Scientist: The target is the glycine cleavage system transcriptional repressor from Gallaecimonas.

Target sequence: MRHLALCVFGPDKPGIVEKLSRLVFDHQGSWYGASLAHLAGRFAGIVDVKVPEEHYSAFAAALQDIDELDIRIAEGNLAPGTGNCRDVTLNLVANDRTGIVHELTSTLSRLGVNIEEMTTGCHPGHNYGELFFAKARLKVPAEVKLDAIRQQLEDCGDDWMLELDE

Starting binder: MSELERVVEYMRRYVEEGGPKKSFEQLAALYRTVRRISFAGEPESREEAELRAEQHALFLQVLEHNGMTIKELRRRIRAQ

This is the structural model for those sequences.
């Protein structure tokens, strides 16, 4: 069995995941996981699969034949990192402004906190400007206290409202 | 009328009318409500998203009317 990471990019169209899953099945493969999203009129993400070695060449060719998809095939990562870290969820809202994502991420970086997943955007405003939001799954080193993270983030602005949950 | 709509209407009127000063306990209770609504999941419509932005802005105005910042409010809540 050959372990593969499929990097998928293309237009926002229905049926892409069904088509990918069908190709995996047709080539005797196993679908281990995926992180996929629609954003900004595009579809993109990573699919974690295993395919028998004898089926690999046909599978790779079939993937490359899918119209309008750009698929990169890489060796799968079989051993994820196992630091002494805790899982923490961050939720944040604040008045939107230039540089807010950088301020958030640089603050976390200075504390040694890694972002595993992050979703951001803005809620539209008619009379009050746009509201920035972020939801992130964090890996926090065991020696870093949540209160320290909370304080550093809150120091970024008087309008920051956040929640940290284990 | 949803809870978000009720809270926004309450704060809008309070700010417009210059309502009486609120105690720390009243501001803390309002903060907890606003925070819970802000993190209750994805908005279901564009109109709900707009109300969430308005809620945030109005809450800051309520605090300002009472001589309070979010930072100060959080500090006092944690001190309890």
């Amino acid at each position: 069995m050959r372990h593969l990471a499929l990097c998928v990019f293309g237009p926002d169209k229905p049926g892409i995941v069904e088509k990918l899953s069908r190709l995996v099945f047709d080539h005797q493969g196993s679908w281990y996981g995926a992180s996929l999203a629609h954003l900004a009129g595009r579809f993109a993400g990573i699919v974690d699969v295993k395919v028998p070695e004898e089926h690999y060449s046909a599978f790779a060719a079939a993937l490359q034949d899918i119209d309008e998809l750009d698929i990169r095939i890489a060796e799968g990562n079989l051993a994820p990192g196992t630091g002494n870290c805790r899982d923490v969820t961050l939720n944040l809202v604040a008045n939107d402004r230039t540089g807010i994502v950088h301020e958030l991420t640089s603050t976390l970086s200075r504390l040694g906190v890694n972002i595993e997943e992050m979703t951001t955007g803005c809620h539209p405003g008619h009379n009050y400007g746009e509201l920035f939001f972020a939801k992130a799954r964090l890996k926090v080193p065991a020696e870093v206290k949540l209160d320290a993270i909370r304080q550093q983030l809150e120091d970024c602005g008087d309008d920051w409202m956040l929640e940290l949950d284990e | 009328m949803s809870e978000l709509e009720r809270v926004v209407e309450y704060m809008r009127r309070y700010v417009e009318e210059g309502g009486p000063k609120k105690s720390f306990e009243q501001l803390a209770a309002l903060y907890r409500t606003v925070r819970r609504i802000s993190f209750a999941g994805e908005p279901e419509s564009r109109e709900e998203a707009e109300l969430r932005a308005e809620q945030h802005a109005l809450f800051l105005q309520v605090l300002e009317h009472n001589g309070m910042t979010i930072k100060e409010l959080r500090r006092r809540i944690r001190a309890q």

Colleague: All the structures and outcomes we discuss are computed predictions, not laboratory measurements.

Scientist: What do E50D and L60V do in the binder's third helix?

Colleague: Together they rank lower than the start, which remains the working design. The shorter D50 makes a hydrogen bond to target H126 but gives up E50's contact with target P124. Valine hardly reaches target D159, where leucine rests. Either shortening could be the cost.

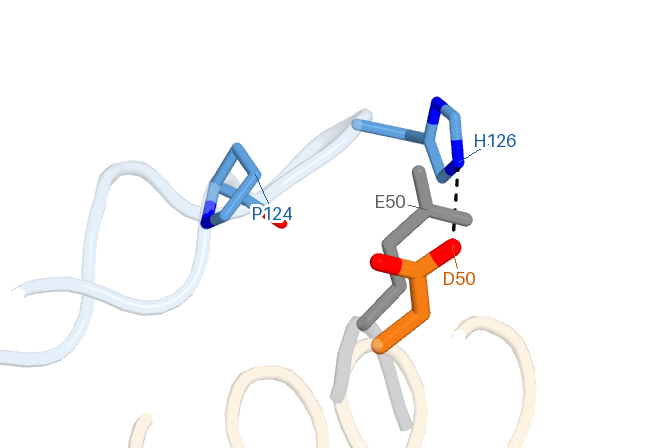
E50D beside target P124 and H126, with the old side chain gray, the new one orange and target residues blue. In every panel, a dashed line is a polar contact in that particular model; the text follows the consensus of the predictions, so the two can differ.

Scientist: How about R35Q in helix 2, with E54L in helix 3?

Colleague: That pair ranks lower. Q35 still lies against target M161 and hydrogen-bonds to the backbone of L162, but it is neutral and loses arginine's salt bridge to target E163. L54 meets target Y128, as the glutamate does. The missing charge pair is a plausible cause, though this round cannot separate the changes.

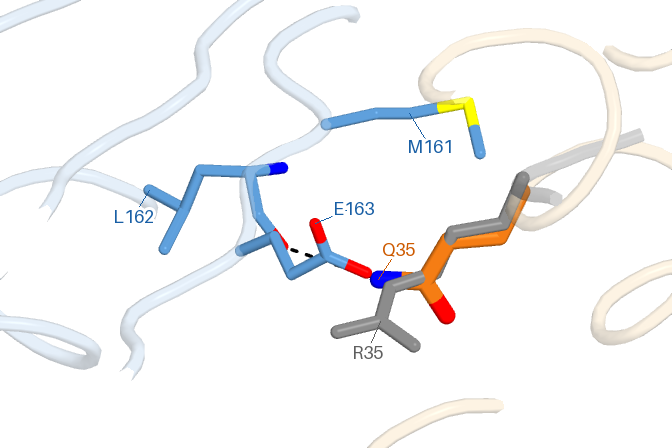
R35Q with target M161, L162 and E163.

Scientist: And E54Y alone?

Colleague: It ranks lower than the working design. Tyrosine and glutamate both sit against Y128 in a target loop, so the ring finds no new partner. Binder H56 even gains a contact with target M161. The contacts do not explain the drop, although extra bulk may suit this spot poorly.

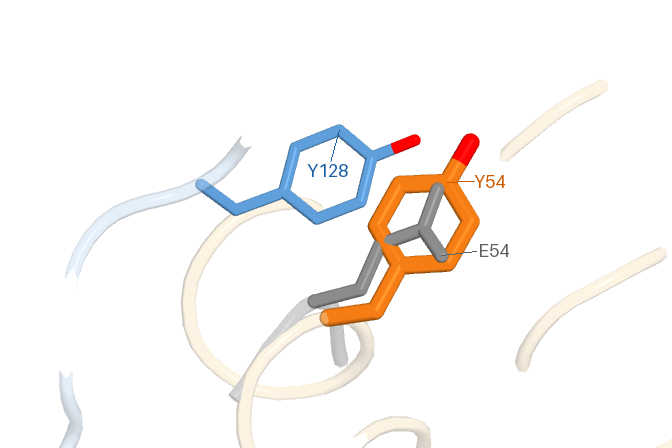
E54Y next to target Y128.

Scientist: What happens with F39S in helix 2?

Colleague: The design ranks lower. Binder F39 spreads across the target's strands, touching N91, L92, V93, M161, L162 and E163. The serine variant has no reliably predicted placement, so its contacts are unknown. Presumably a small polar side chain cannot cover the surface that the phenyl ring does.

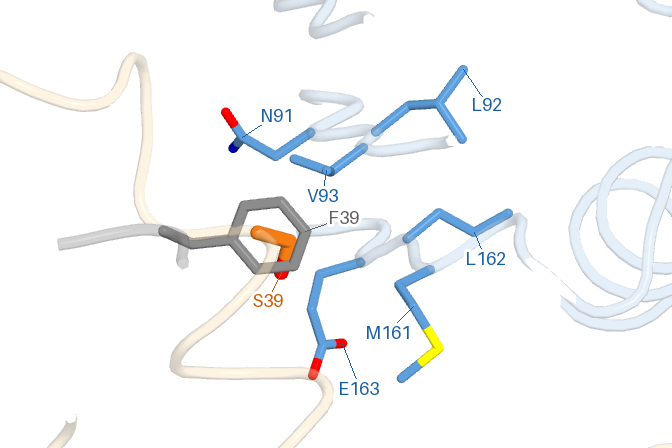
F39S among target N91, L92, V93, M161, L162 and E163.

Scientist: Suppose helix 3 takes E50L and R52S.

Colleague: The result ranks lower. L50 keeps the contacts with target P124 and H126 and adds G125, while S52 only grazes target H123, which the long arginine leans on. Losing that support may outweigh the leucine's added contact, but neither change is tested alone.

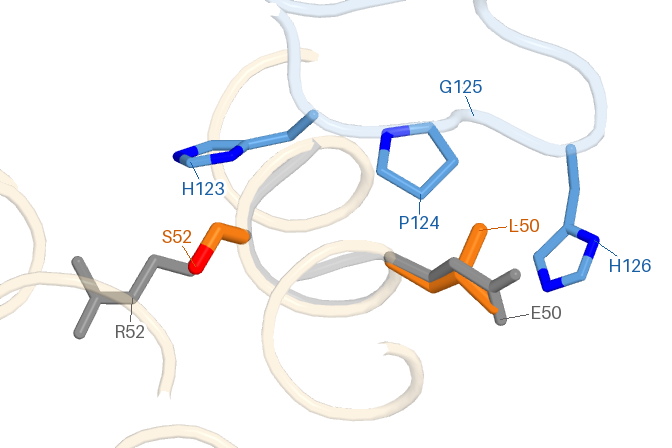
E50L and R52S along target H123, P124, G125 and H126.

Scientist: Where does L60Q, farther along that helix, land?

Colleague: Lower in the ranking. L60 rests against target D159, and with glutamine the binder's position becomes uncertain. Since the pair containing valine also falls behind, I infer that leucine's reach and nonpolar character are useful here, even beside an acidic residue.

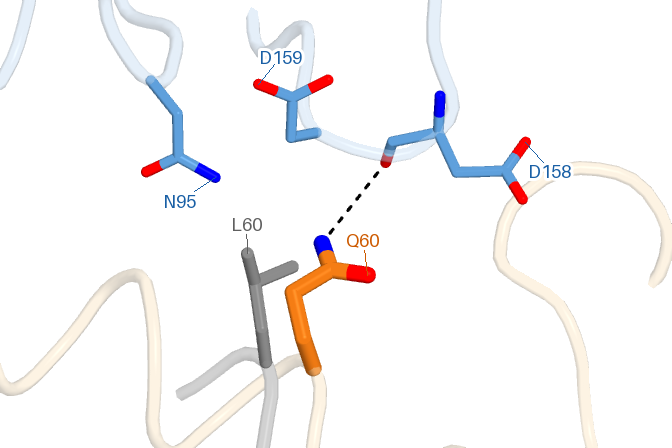
L60Q near target N95, D158 and D159.

Scientist: What about V34Y in helix 2?

Colleague: This one ranks lower. Binder V34 joins Y31, R35 and F59 around target M161, giving the methionine a largely nonpolar surround. No dependable arrangement emerges for the tyrosine variant. Its large ring may crowd that space.

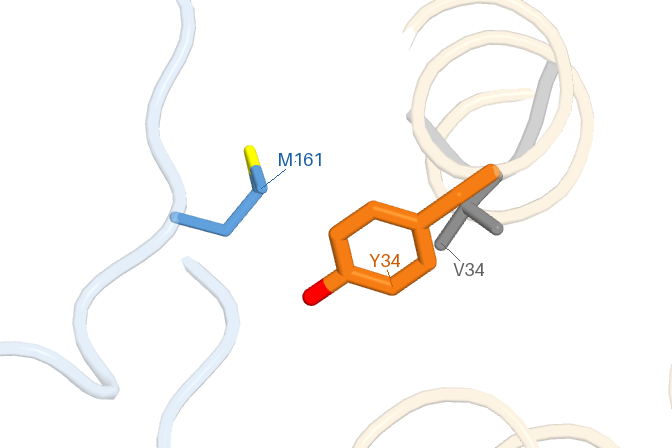
V34Y beside target M161.

Scientist: How does F39W fare?

Colleague: It ranks far lower. Phenylalanine's broad contact with the target strands gives way to a complex too uncertain to interpret. Tryptophan is still aromatic, but larger and differently shaped. Taken with serine, this suggests that the site depends on a close fit.

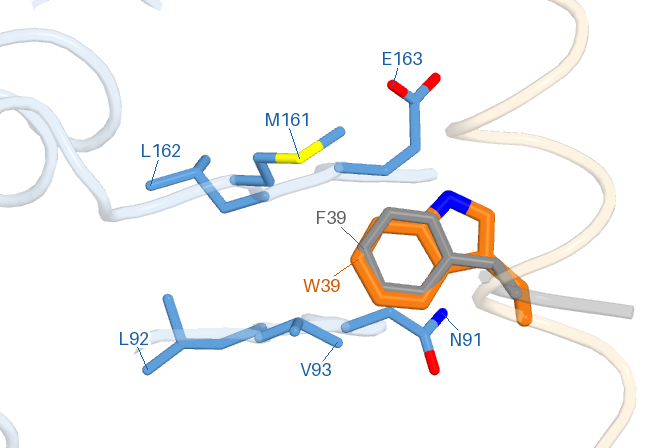
F39W with target N91 to V93 and M161 to E163.

Scientist: Next come P43H, in the loop after helix 2, and I70R, in helix 4.

Colleague: Those rank far lower. P43 normally touches target H123, and I70 lightly brushes target D158, W160 and M161. The new contacts cannot be predicted with confidence. Removing proline might loosen the loop, or arginine might fit poorly near the methionine, and I cannot say which matters.

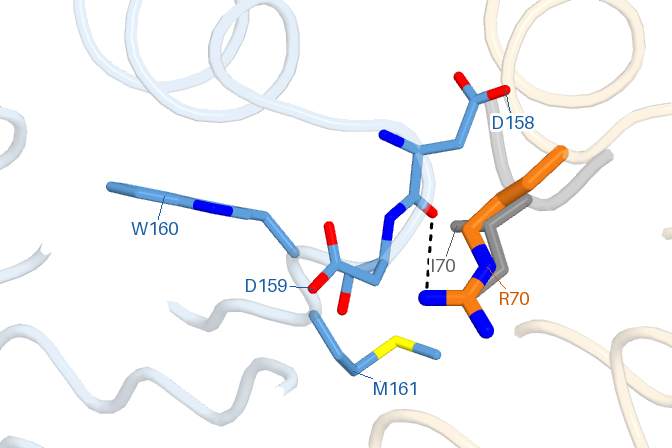
I70R near target D158, D159, W160 and M161.

Scientist: What do I37L in helix 2 and E50R in helix 3 give?

Colleague: A design that ranks higher, so both enter the working design. Neither residue at binder position 37 makes a lasting target contact. R50 stays against target H126 and lets go of P124. Elsewhere, binder H56 meets target M161, and binder R35 gains a hydrogen bond to the target's L162 backbone while losing its packing against E163. A positive charge may suit this rather acidic target surface, but R50 shows no salt bridge, and I37L could contribute indirectly.

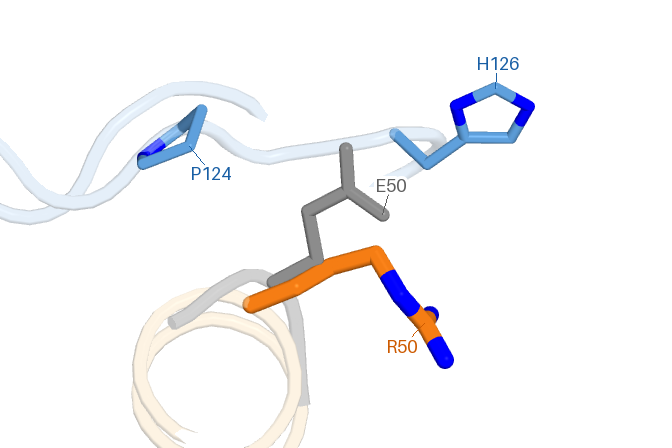
E50R beside target P124 and H126.

Scientist: From there, what does V34A do?

Colleague: It ranks lower than the new working design. Alanine scarcely reaches target M161, which valine sits against, although binder R50 picks up target P124. With tyrosine also disfavored, position 34 seems to need a nonpolar group of intermediate size.

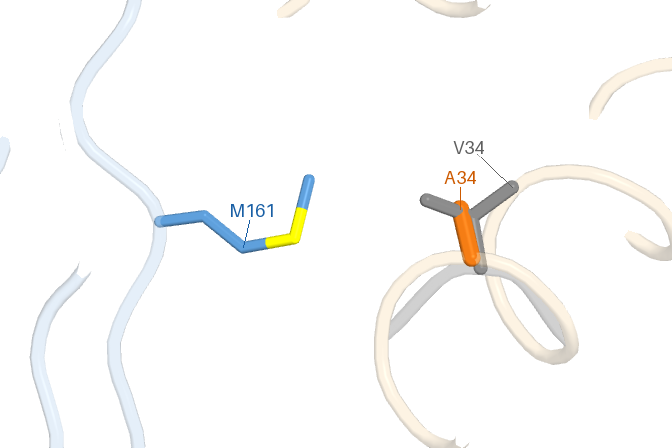
V34A next to target M161.

Scientist: And R74K in helix 4?

Colleague: Lysine ranks lower. Like arginine, it lies against target E154, forms a salt bridge with it and hydrogen-bonds to the target's W160 backbone. Farther away, binder R35 trades its bond to the target's L162 backbone for renewed packing against E163. The local contacts offer no explanation.

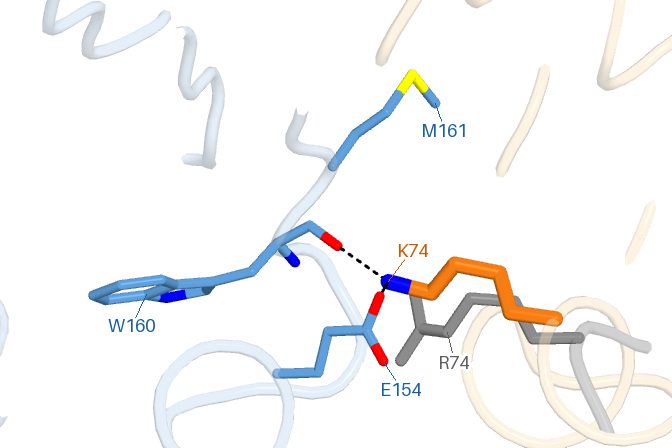
R74K with target E154, W160 and M161.

Scientist: How does E54D in helix 3 compare?

Colleague: It ranks higher and is carried forward. Where E54 simply rests on target Y128, D54 keeps that contact, adds packing against target H126 and hydrogen-bonds to both its side chain and its backbone. Binder E47 and L51 also engage H126, while binder A53 gains a contact with target H123 and binder P43 loses one. The shorter side chain appears to put its carboxylate where the target loop can use it, something leucine and tyrosine cannot offer.

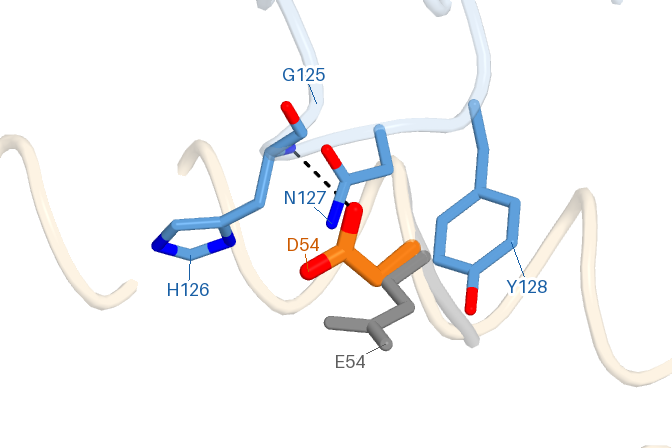
E54D along target G125, H126, N127 and Y128.

Scientist: What comes of R74S?

Colleague: Serine ranks higher and joins the working design. Arginine's salt bridge to target E154 and its bond to the W160 backbone disappear, replaced by a hydrogen bond to E154. Meanwhile, binder I70 gains a backbone-to-backbone hydrogen bond with target D158 and settles against M161, and binder R35 regains its packing on target E163. A small polar residue may let helix 4 seat more closely than arginine or lysine allows.

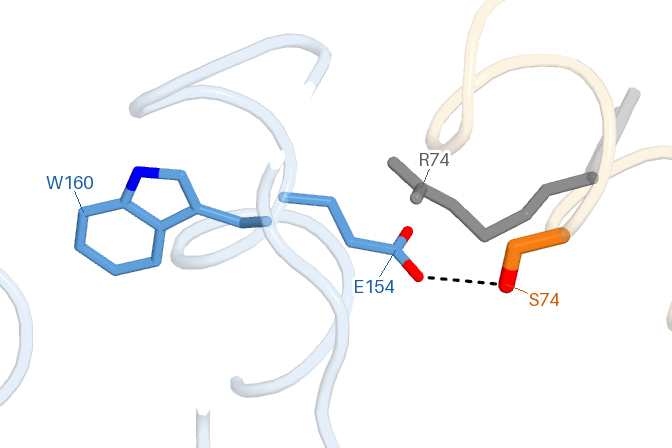
R74S beside target E154 and W160.

Scientist: And L58Y in helix 3, together with S74L?

Colleague: That combination ranks lower, so L58 and S74 stay. Y58 only skims target N127 and Y128, whereas leucine lies against Y128. The L74 side chain cannot hydrogen-bond to target E154 and hardly meets it. Binder L51, D54 and K71 also lose packing against target H126, Y128 and E154, respectively. Added bulk at either position could be unsettling its neighbors.

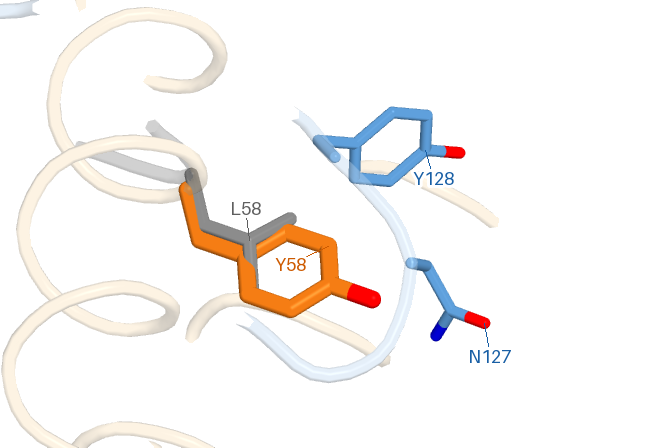
L58Y near target N127 and Y128.

Scientist: What about R12K in helix 1 with F39R in helix 2?

Colleague: They rank lower, leaving the working design as it is. K12 loses arginine's faint contact with target Y128. R39 makes a salt bridge to target E163 but abandons the rest of the strand surface that phenylalanine covers, and binder K71 loses its salt bridge to target D158. Given the other changes at position 39, lost coverage is the likelier cause, though R12K may play a part.

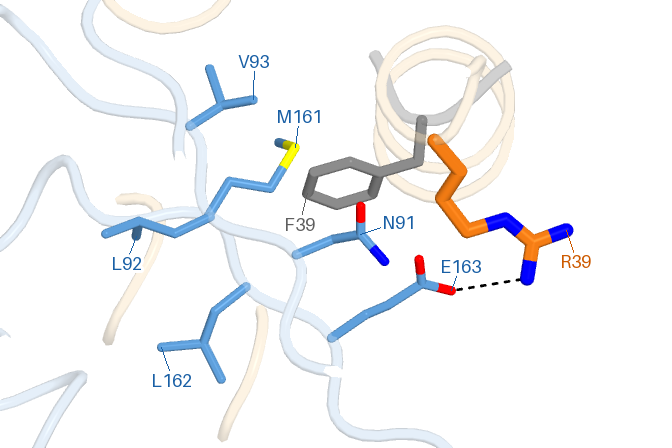
F39R among target N91 to V93 and M161 to E163.

Scientist: Which design comes out best overall?

Colleague: The one carrying I37L, E50R, E54D and R74S. It ranks far higher than the start, and its interface is predicted with confidence.

Its sequence is: MSELERVVEYMRRYVEEGGPKKSFEQLAALYRTVRRLSFAGEPESREEARLRADQHALFLQVLEHNGMTIKELSRRIRAQ

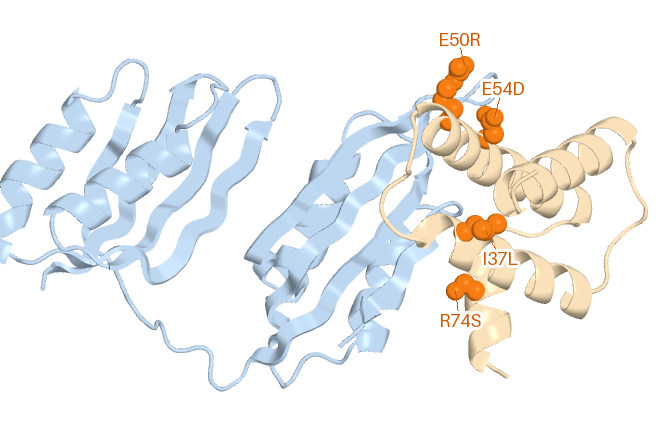
The whole final complex, with the target pale blue, the binder pale orange and side chains that differ from the start as orange spheres.

Scientist: So what does this target want from a binder?

Colleague: The predictions favor closely fitted nonpolar side chains on the target's strands: phenylalanine at binder position 39 and valine at 34, with binder Y31, F59 and I70 also surrounding target M161. Binder R35 supplies a positive partner for target E163.

Along the target loop from H123 to Y128, they favor a short hydrogen-bond acceptor at binder position 54, with aspartate engaging target H126 and binder L58 resting on Y128. Binder R50 is supported only as a pair with L37.

By the target's acidic stretch from E154 to D159, they favor leucine at binder position 60 and a small polar serine at 74. In that arrangement, binder I70 and K71 make backbone hydrogen bonds with target D158, while binder K71, R75 and R78 provide salt bridges.

The changes to avoid, on these predictions, are replacing F39, enlarging or shrinking V34, making position 60 polar, and putting a bulky residue at 54 or a long one at 74. Fit appears to matter more here than any single salt bridge.